# Reshaping a nanobody's interface with an HxsD-like protein

A tyrosine, set in a loop just after a pair of leucines, is the only aromatic residue at this site on the HxsD-like protein from Negativicutes. Nearby lie one face of a helix and the loop that follows it. Everything said here about binding is inferred from predicted structures, and neither structures nor outcomes are measured.

Target sequence: MNDSRDVKKSIMREYPQLLYPRSVIEQAVSDYAHICRIDLQTGPQVTICRFYDSRAPLQLTVQEFSNYLIELINKRGTSCLS

Starting nanobody (VHH): QVQLQESGGGLVQPGGSLTLSCAASGYTDGIILMGWFRQAPGKENEGVAAIRVRDGSATYADSVKGRFTISRDNAKDTVYLRMNSLKPEDTAIYYCASVALNERSGKNGMYWGQGTQVTVSS

Numbering runs sequentially along each chain and follows no antibody scheme. All substitutions are in the nanobody, whose binding loops are CDR1, CDR2 and CDR3. Each candidate is built from and compared with the working design, the best one so far.

## L101Y and M110Y

Two CDR3 residues become tyrosine: Leu101, which lies against the target's Ile70, Glu71 and Asn74, and Met110, which covers its Pro16, Leu19 and Tyr20. The pair is predicted to weaken binding sharply. No reliable complex emerges, so there are no new contacts to read. The rings may be too bulky, though either could be responsible.

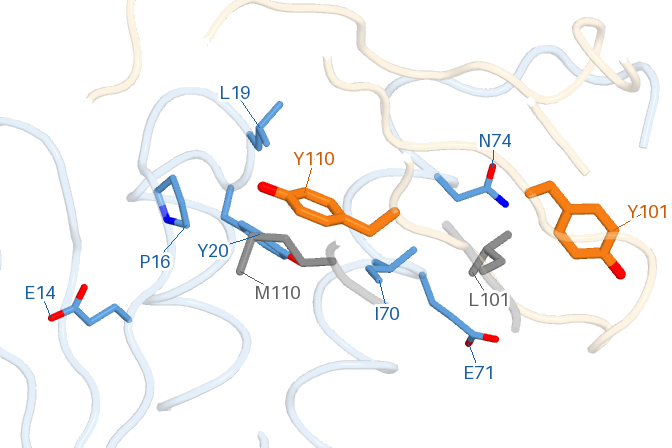
L101Y and M110Y, with old side chains gray, new ones orange and target residues blue, including Pro16, Tyr20, Ile70 and Glu71. Only one of the repeated predictions is pictured each time, with dashes for its possible hydrogen bonds; the discussion ignores those that don't recur across predictions.

## T59I and A100Y

Thr59 in CDR2 rests on target Leu81 and becomes isoleucine, while Ala100 in CDR3 grazes target Ile70 and becomes tyrosine. Predicted binding is much weaker, and the nanobody has no dependable placement. Alanine to tyrosine is the larger change in size, but this candidate cannot separate the two effects.

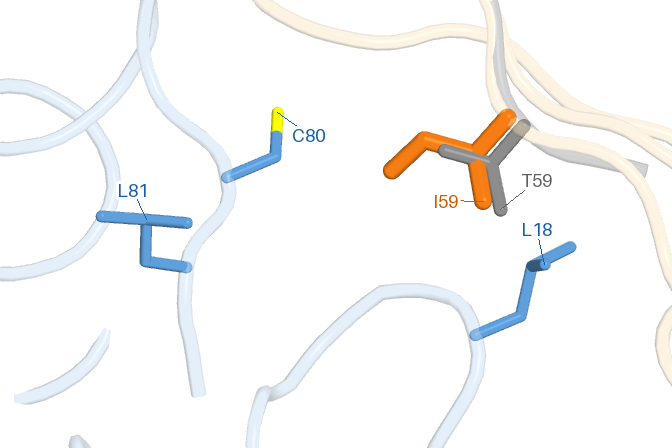
T59I beside target Leu18, Cys80 and Leu81.

## D55L and V99W

Leucine replaces CDR2's Asp55, which just brushes target Thr78. Tryptophan replaces CDR3's Val99, which sits among target Leu19, Tyr20 and Ile70. Together they are predicted to weaken binding greatly, leaving no credible complex. Valine bridges the target's tyrosine loop and helix, where an indole ring plausibly lacks room, although D55L may contribute.

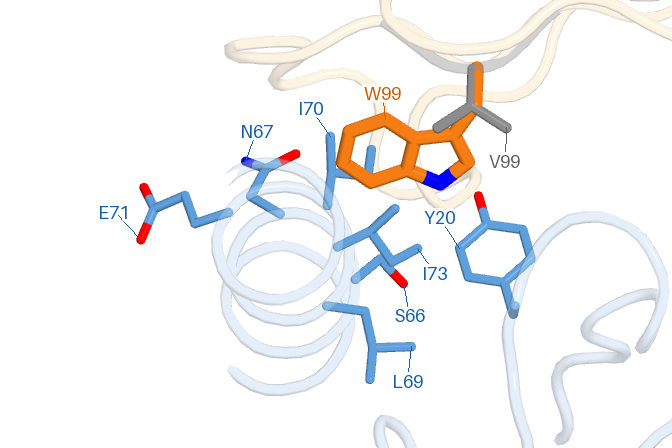
V99W, overlaid on the earlier design's pose, among target residues including Tyr20, Asn67, Ile70 and Ile73.

## R52K and T59N

In CDR2, Arg52 hydrogen-bonds to the backbone of target Ile73 and Gly77 and leans on its Cys80, while Thr59 meets target Leu81. Changing them to lysine and asparagine is predicted to weaken binding. Lys52 keeps the bond to Ile73 and touches target Asn74 but loses Gly77, and Asn59 only skims the target. Lysine probably cannot span backbone oxygens as arginine's broad guanidinium does, though looser packing at 59 could also matter.

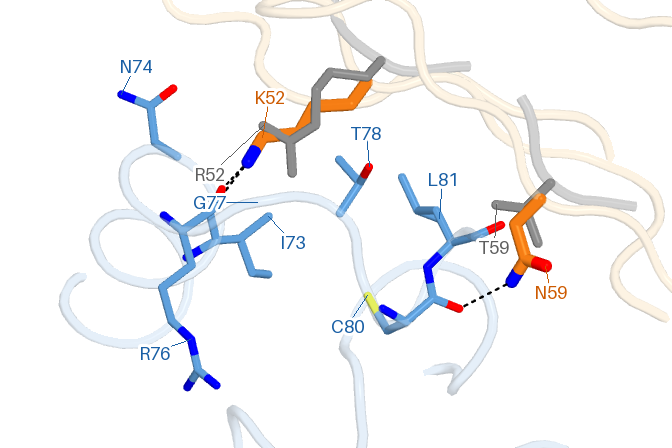
R52K and T59N with target Ile73, Asn74, Gly77, Cys80 and Leu81.

## G106P

Gly106 in CDR3, which has no steady contact with the target, becomes proline. Predicted binding is essentially unchanged, so the starting design stays. The proline lightly touches target Gln63 and Asn67, apparently too little to matter.

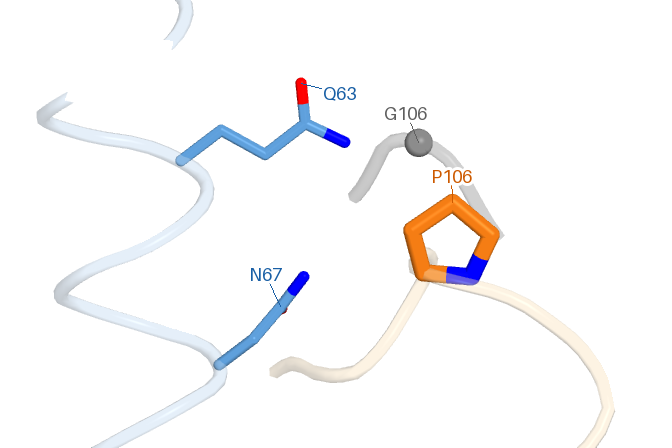
G106P near target Gln63 and Asn67, with the old binder overlaid on the new pose.

## R54Y and L101N

Arg54 in CDR2, hydrogen-bonded to the backbone of target Asn74, becomes tyrosine. Leu101, against target Ile70, Glu71 and Asn74, becomes asparagine. This candidate is predicted to weaken binding severely and yields no trustworthy arrangement of the chains. The cause could be a lost backbone bond, a short polar group where leucine lay along the helix, or both.

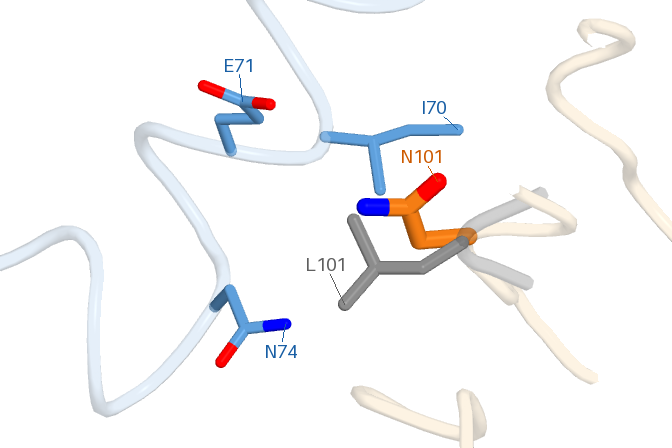
L101N facing target Ile70, Glu71 and Asn74.

## I32T

Ile32 in CDR1 presses against target Ile73 and Asn74. Threonine here, with nothing else changed, is predicted to weaken binding greatly, and the complex can no longer be placed reliably. Threonine keeps the branched shape but is shorter and carries a hydroxyl, which suggests that this spot needs nonpolar surface close to the backbone.

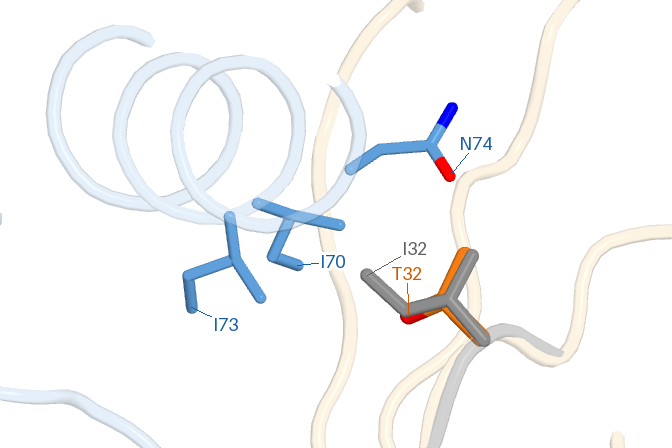
I32T, overlaid on the earlier design's pose, beside target Ile70, Ile73 and Asn74.

## I32V and R54G

The same Ile32, against target Ile73 and Asn74, becomes valine, and Arg54, bonded to that asparagine's backbone, becomes glycine. Binding is predicted to stay about level, and neither substitution is kept. Val32 holds on to target Asn74, Gly54 grazes target Gly77, and the nanobody's Arg52 settles against Ile73. Both changes may be harmless, or one may offset the other.

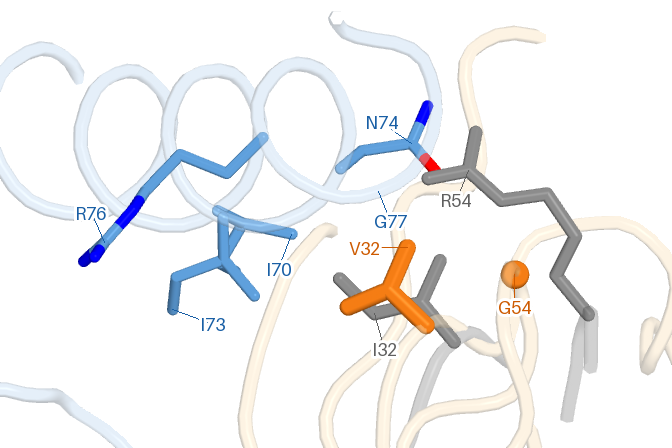
I32V and R54G with target Ile70, Ile73, Asn74, Arg76 and Gly77.

## S57L and E103P

Ser57 in CDR2, only lightly touching target Thr78 and Leu81, becomes leucine. Glu103 in CDR3, with no steady contact, becomes proline. The combination is predicted to strengthen binding and becomes the working design.

Leu57 now fits against Thr78 and Leu81, while Pro103 stays off the target. Elsewhere, the nanobody's Asn108 gains hydrogen bonds to target Arg13 and Tyr20, and its Leu101 leaves target Asn74. Added hydrophobic packing is a likely explanation, but proline may also help by restraining CDR3.

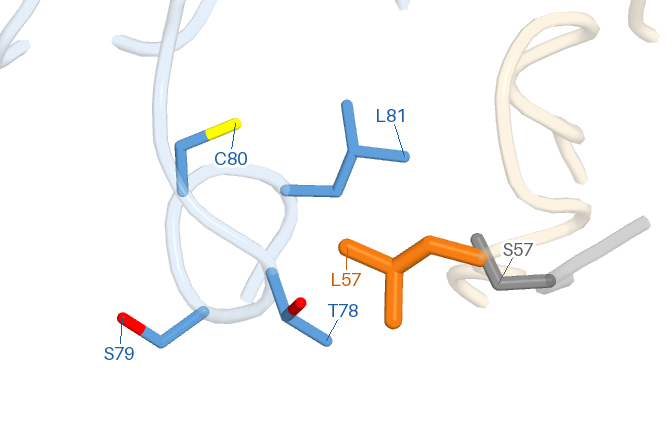
S57L beside target Thr78, Ser79, Cys80 and Leu81.

## I32L

Ile32, now in contact with target Ile70 and Asn74, becomes its isomer leucine. Predicted binding weakens markedly. Leu32 reaches target Ile73 and Asn74, and CDR3 gains some packing on the helix. However, the nanobody's Arg52 loses its backbone bonds to target Ile73 and Arg76, and Arg54 loses its bond to the latter. Moving the branch point seems to shift the fit enough to disturb CDR2.

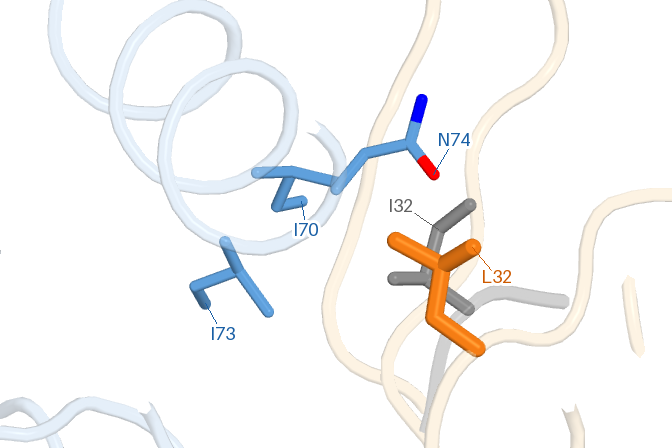
I32L with target Ile70, Ile73 and Asn74.

## L33F

Leu33 in CDR1 lies between target Leu19 and Ile73. Phenylalanine in its place is predicted to weaken binding drastically, with no convincing complex to inspect. Both residues are hydrophobic, so the trouble is probably the size and rigidity of the ring.

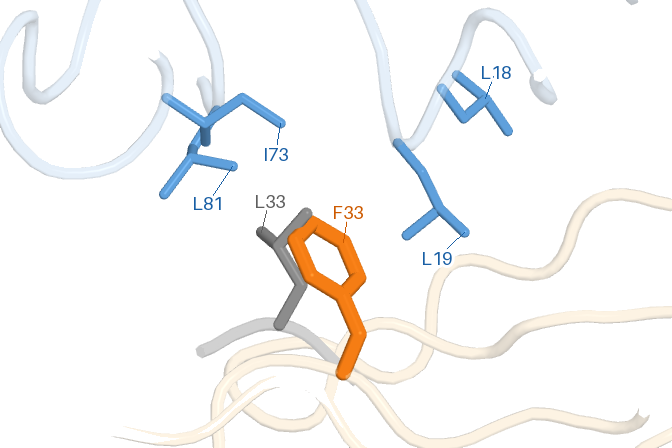
L33F among target Leu18, Leu19, Ile73 and Leu81.

## R52W and D55Y

Tryptophan replaces Arg52, which now bonds to the backbone of target Ile73 and Arg76 and lies against its Leu81. Tyrosine replaces Asp55, at the edge of target Thr78. The result is far weaker predicted binding and no settled placement. Tryptophan is unlikely to reproduce arginine's hydrogen bonds, though the added bulk at 55 may share the blame.

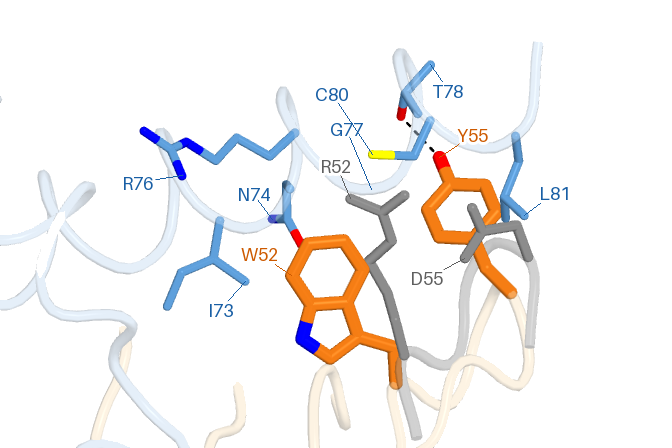
R52W and D55Y near target Ile73, Arg76, Thr78 and Leu81.

## M110F

Met110, resting on target Pro16 and Tyr20, becomes phenylalanine. This alone is predicted to weaken binding steeply, and no reliable complex forms in the prediction. Along with the earlier candidate containing M110Y, it suggests that a flexible chain can follow this surface where a ring cannot.

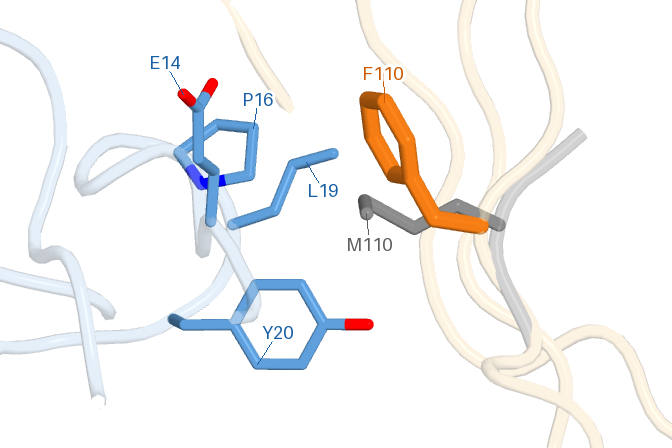
M110F beside target Glu14, Pro16, Leu19 and Tyr20.

## I32V

Ile32, against target Ile70 and Asn74, becomes valine, this time with Arg54 intact. The substitution is predicted to strengthen binding and is carried forward. Val32 contacts target Ile70, Ile73 and Asn74 together. The nanobody's Met110 regains target Leu19, and its Asn108 trades bonds to target Arg13 and Tyr20 for one to Asn67.

Valine branches at the same carbon as isoleucine, unlike leucine, and is nonpolar, unlike threonine. Being a little smaller may let it seat more closely on the helix.

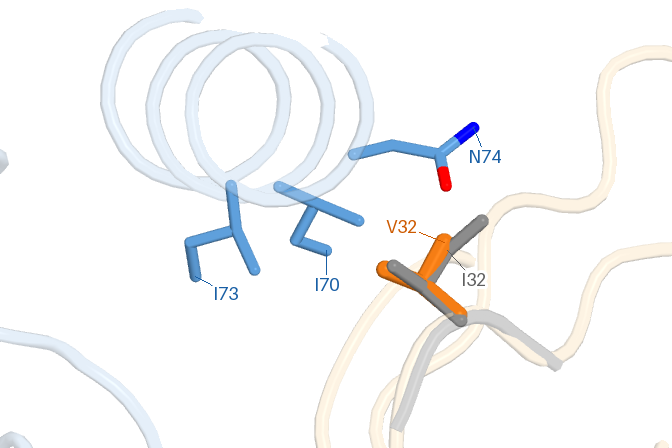
I32V facing target Ile70, Ile73 and Asn74.

## V32K and L101M

Lysine replaces Val32, which covers target Ile70, Ile73 and Asn74, and methionine replaces Leu101, now against target Glu71. Predicted binding weakens. Lys32 keeps only Ile70, whereas Met101 spreads over target Asn67, Ile70 and Glu71. That pattern points to the long, charged lysine as the poorer fit, although neither substitution is tested alone.

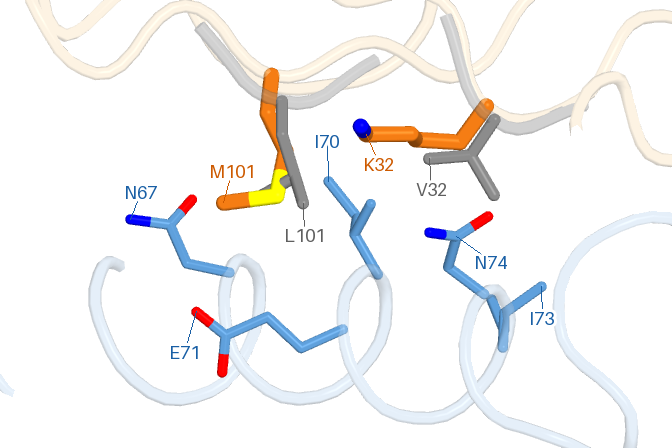
V32K and L101M along target Asn67, Ile70, Glu71, Ile73 and Asn74.

## R54E and L57G

Arg54, bonded to the backbone of target Asn74 and Arg76, becomes glutamate. Leu57, on target Thr78 and Leu81, becomes glycine. These changes are predicted to weaken binding a great deal. Glu54 merely brushes Asn74, Gly57 hardly reaches Leu81, and the nanobody's Asn108 loses target Asn67. A carboxylate cannot donate hydrogen bonds to backbone oxygens and glycine has no side chain to bury, so both probably cost something.

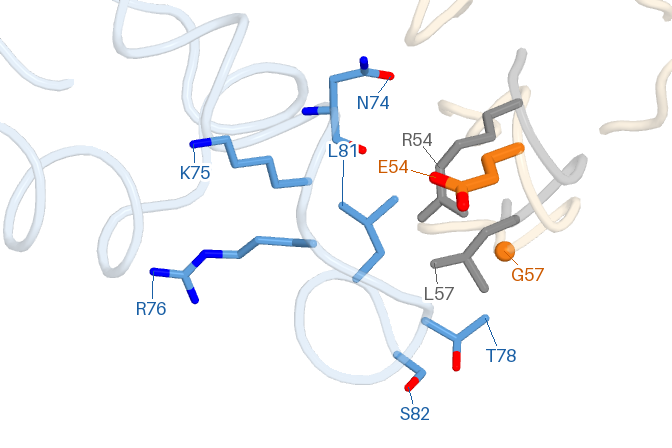
R54E and L57G near target Asn74, Arg76, Thr78 and Leu81.

## D55E and G106D

Asp55, grazing target Thr78, lengthens to glutamate. Gly106, which by now makes a backbone hydrogen bond to target Gln63, becomes aspartate. Weaker binding is predicted. Neither new residue holds a steady contact. Despite some gains elsewhere, the nanobody loses Val32's contact with target Ile70, Arg54's bond to target Arg76 and Asn108's bond to target Asn67. Aspartate may unsettle CDR3, but these scattered changes identify no single cause.

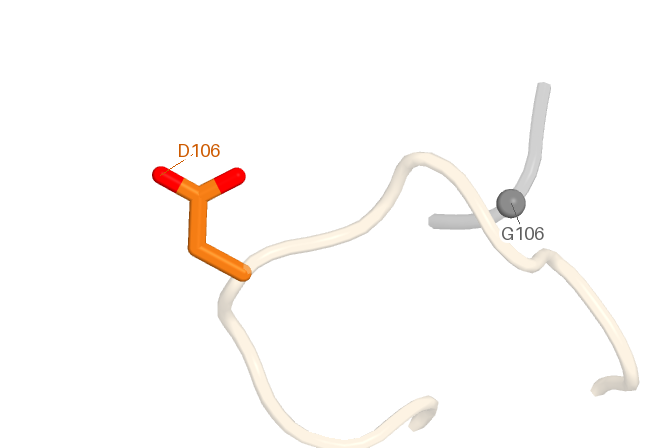
G106D, with the old binder overlaid on the new pose and no target residue near enough to draw.

## N108G and M110E

In CDR3, Asn108 touches and hydrogen-bonds to target Asn67, and Met110 covers target Pro16, Leu19 and Tyr20. Replacing them with glycine and glutamate is predicted to strengthen binding, and both join the working design.

Gly108 makes backbone hydrogen bonds to target Gln63 and Asn67, and the nanobody's Gly106 gains one to Asn67. Glu110 keeps methionine's packing and adds a hydrogen bond to Tyr20. Glycine may let the loop approach the helix more closely, while glutamate offers a slender chain with a polar tip suited to a tyrosine hydroxyl. The credit belongs to the pair.

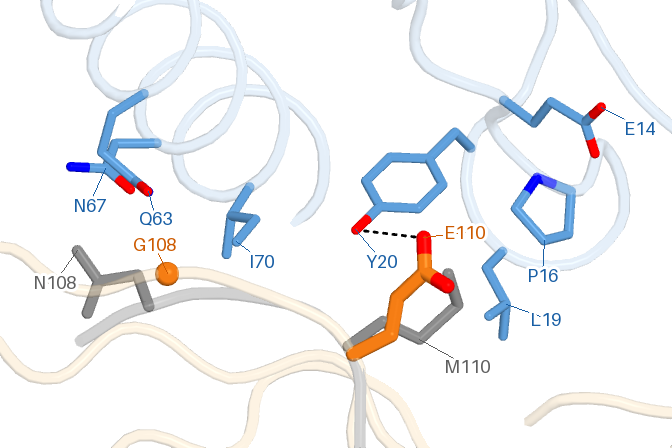
N108G and M110E with target Pro16, Leu19, Tyr20, Gln63 and Asn67.

## L101R

Leu101, lying along target Asn67, Ile70 and Glu71, becomes arginine. Predicted binding hardly moves, so leucine stays. Arg101 forms a salt bridge with Glu71, but leucine's packing is gone and the nanobody's Val32 loses target Ile73. The charge pair appears only to repay what is given up.

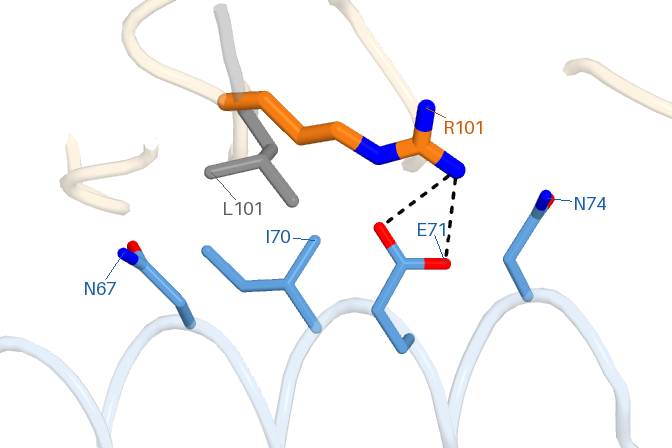
L101R beside target Asn67, Ile70, Glu71 and Asn74.

## The design with I32V, S57L, E103P, N108G and M110E

The best design overall carries these five substitutions and is predicted to bind far more strongly than the start, with a well-defined modelled interface.

Final sequence: QVQLQESGGGLVQPGGSLTLSCAASGYTDGIVLMGWFRQAPGKENEGVAAIRVRDGLATYADSVKGRFTISRDNAKDTVYLRMNSLKPEDTAIYYCASVALNPRSGKGGEYWGQGTQVTVSS

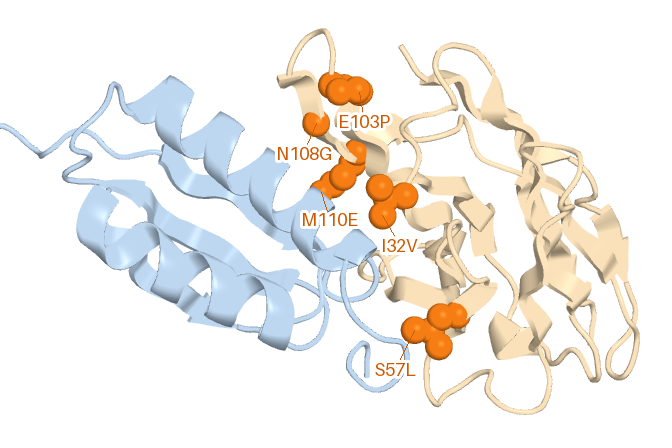
The whole final complex, with the target pale blue, the nanobody pale orange and side chains that differ from the start as orange spheres.

## What this target wants from a binder

Around the target's Pro16, Leu18, Leu19 and Tyr20, the predictions favor close nonpolar packing, supplied by the nanobody's Leu33, Ala50, Val99 and framework Phe37. Binder position 110 suits a flexible, unbranched chain, and glutamate there also bonds to the tyrosine. Framework Glu46 and Gly47 meet target Gln45, though no candidate varies them.

Along the target helix, they favor a small, nonpolar, beta-branched residue at binder position 32, ideally valine. Position 101 accepts leucine or arginine, and glycines at 106 and 108 provide backbone bonds at target Gln63 and Asn67. Where the helix ends, the favored design offers Arg52 and Arg54 to the target's backbone, although 54 tolerates glycine alongside I32V, and sets Leu57 against target Thr78 and Leu81.

The predictions argue most directly against phenylalanine at binder positions 33 and 110, and threonine or leucine at 32. Paired substitutions add caution about replacing Arg52, putting lysine at 32, or placing acids at 54 and 106. Every candidate that adds an aromatic ring is predicted to bind much more weakly, so close fit and backbone hydrogen bonds are favored over extra bulk.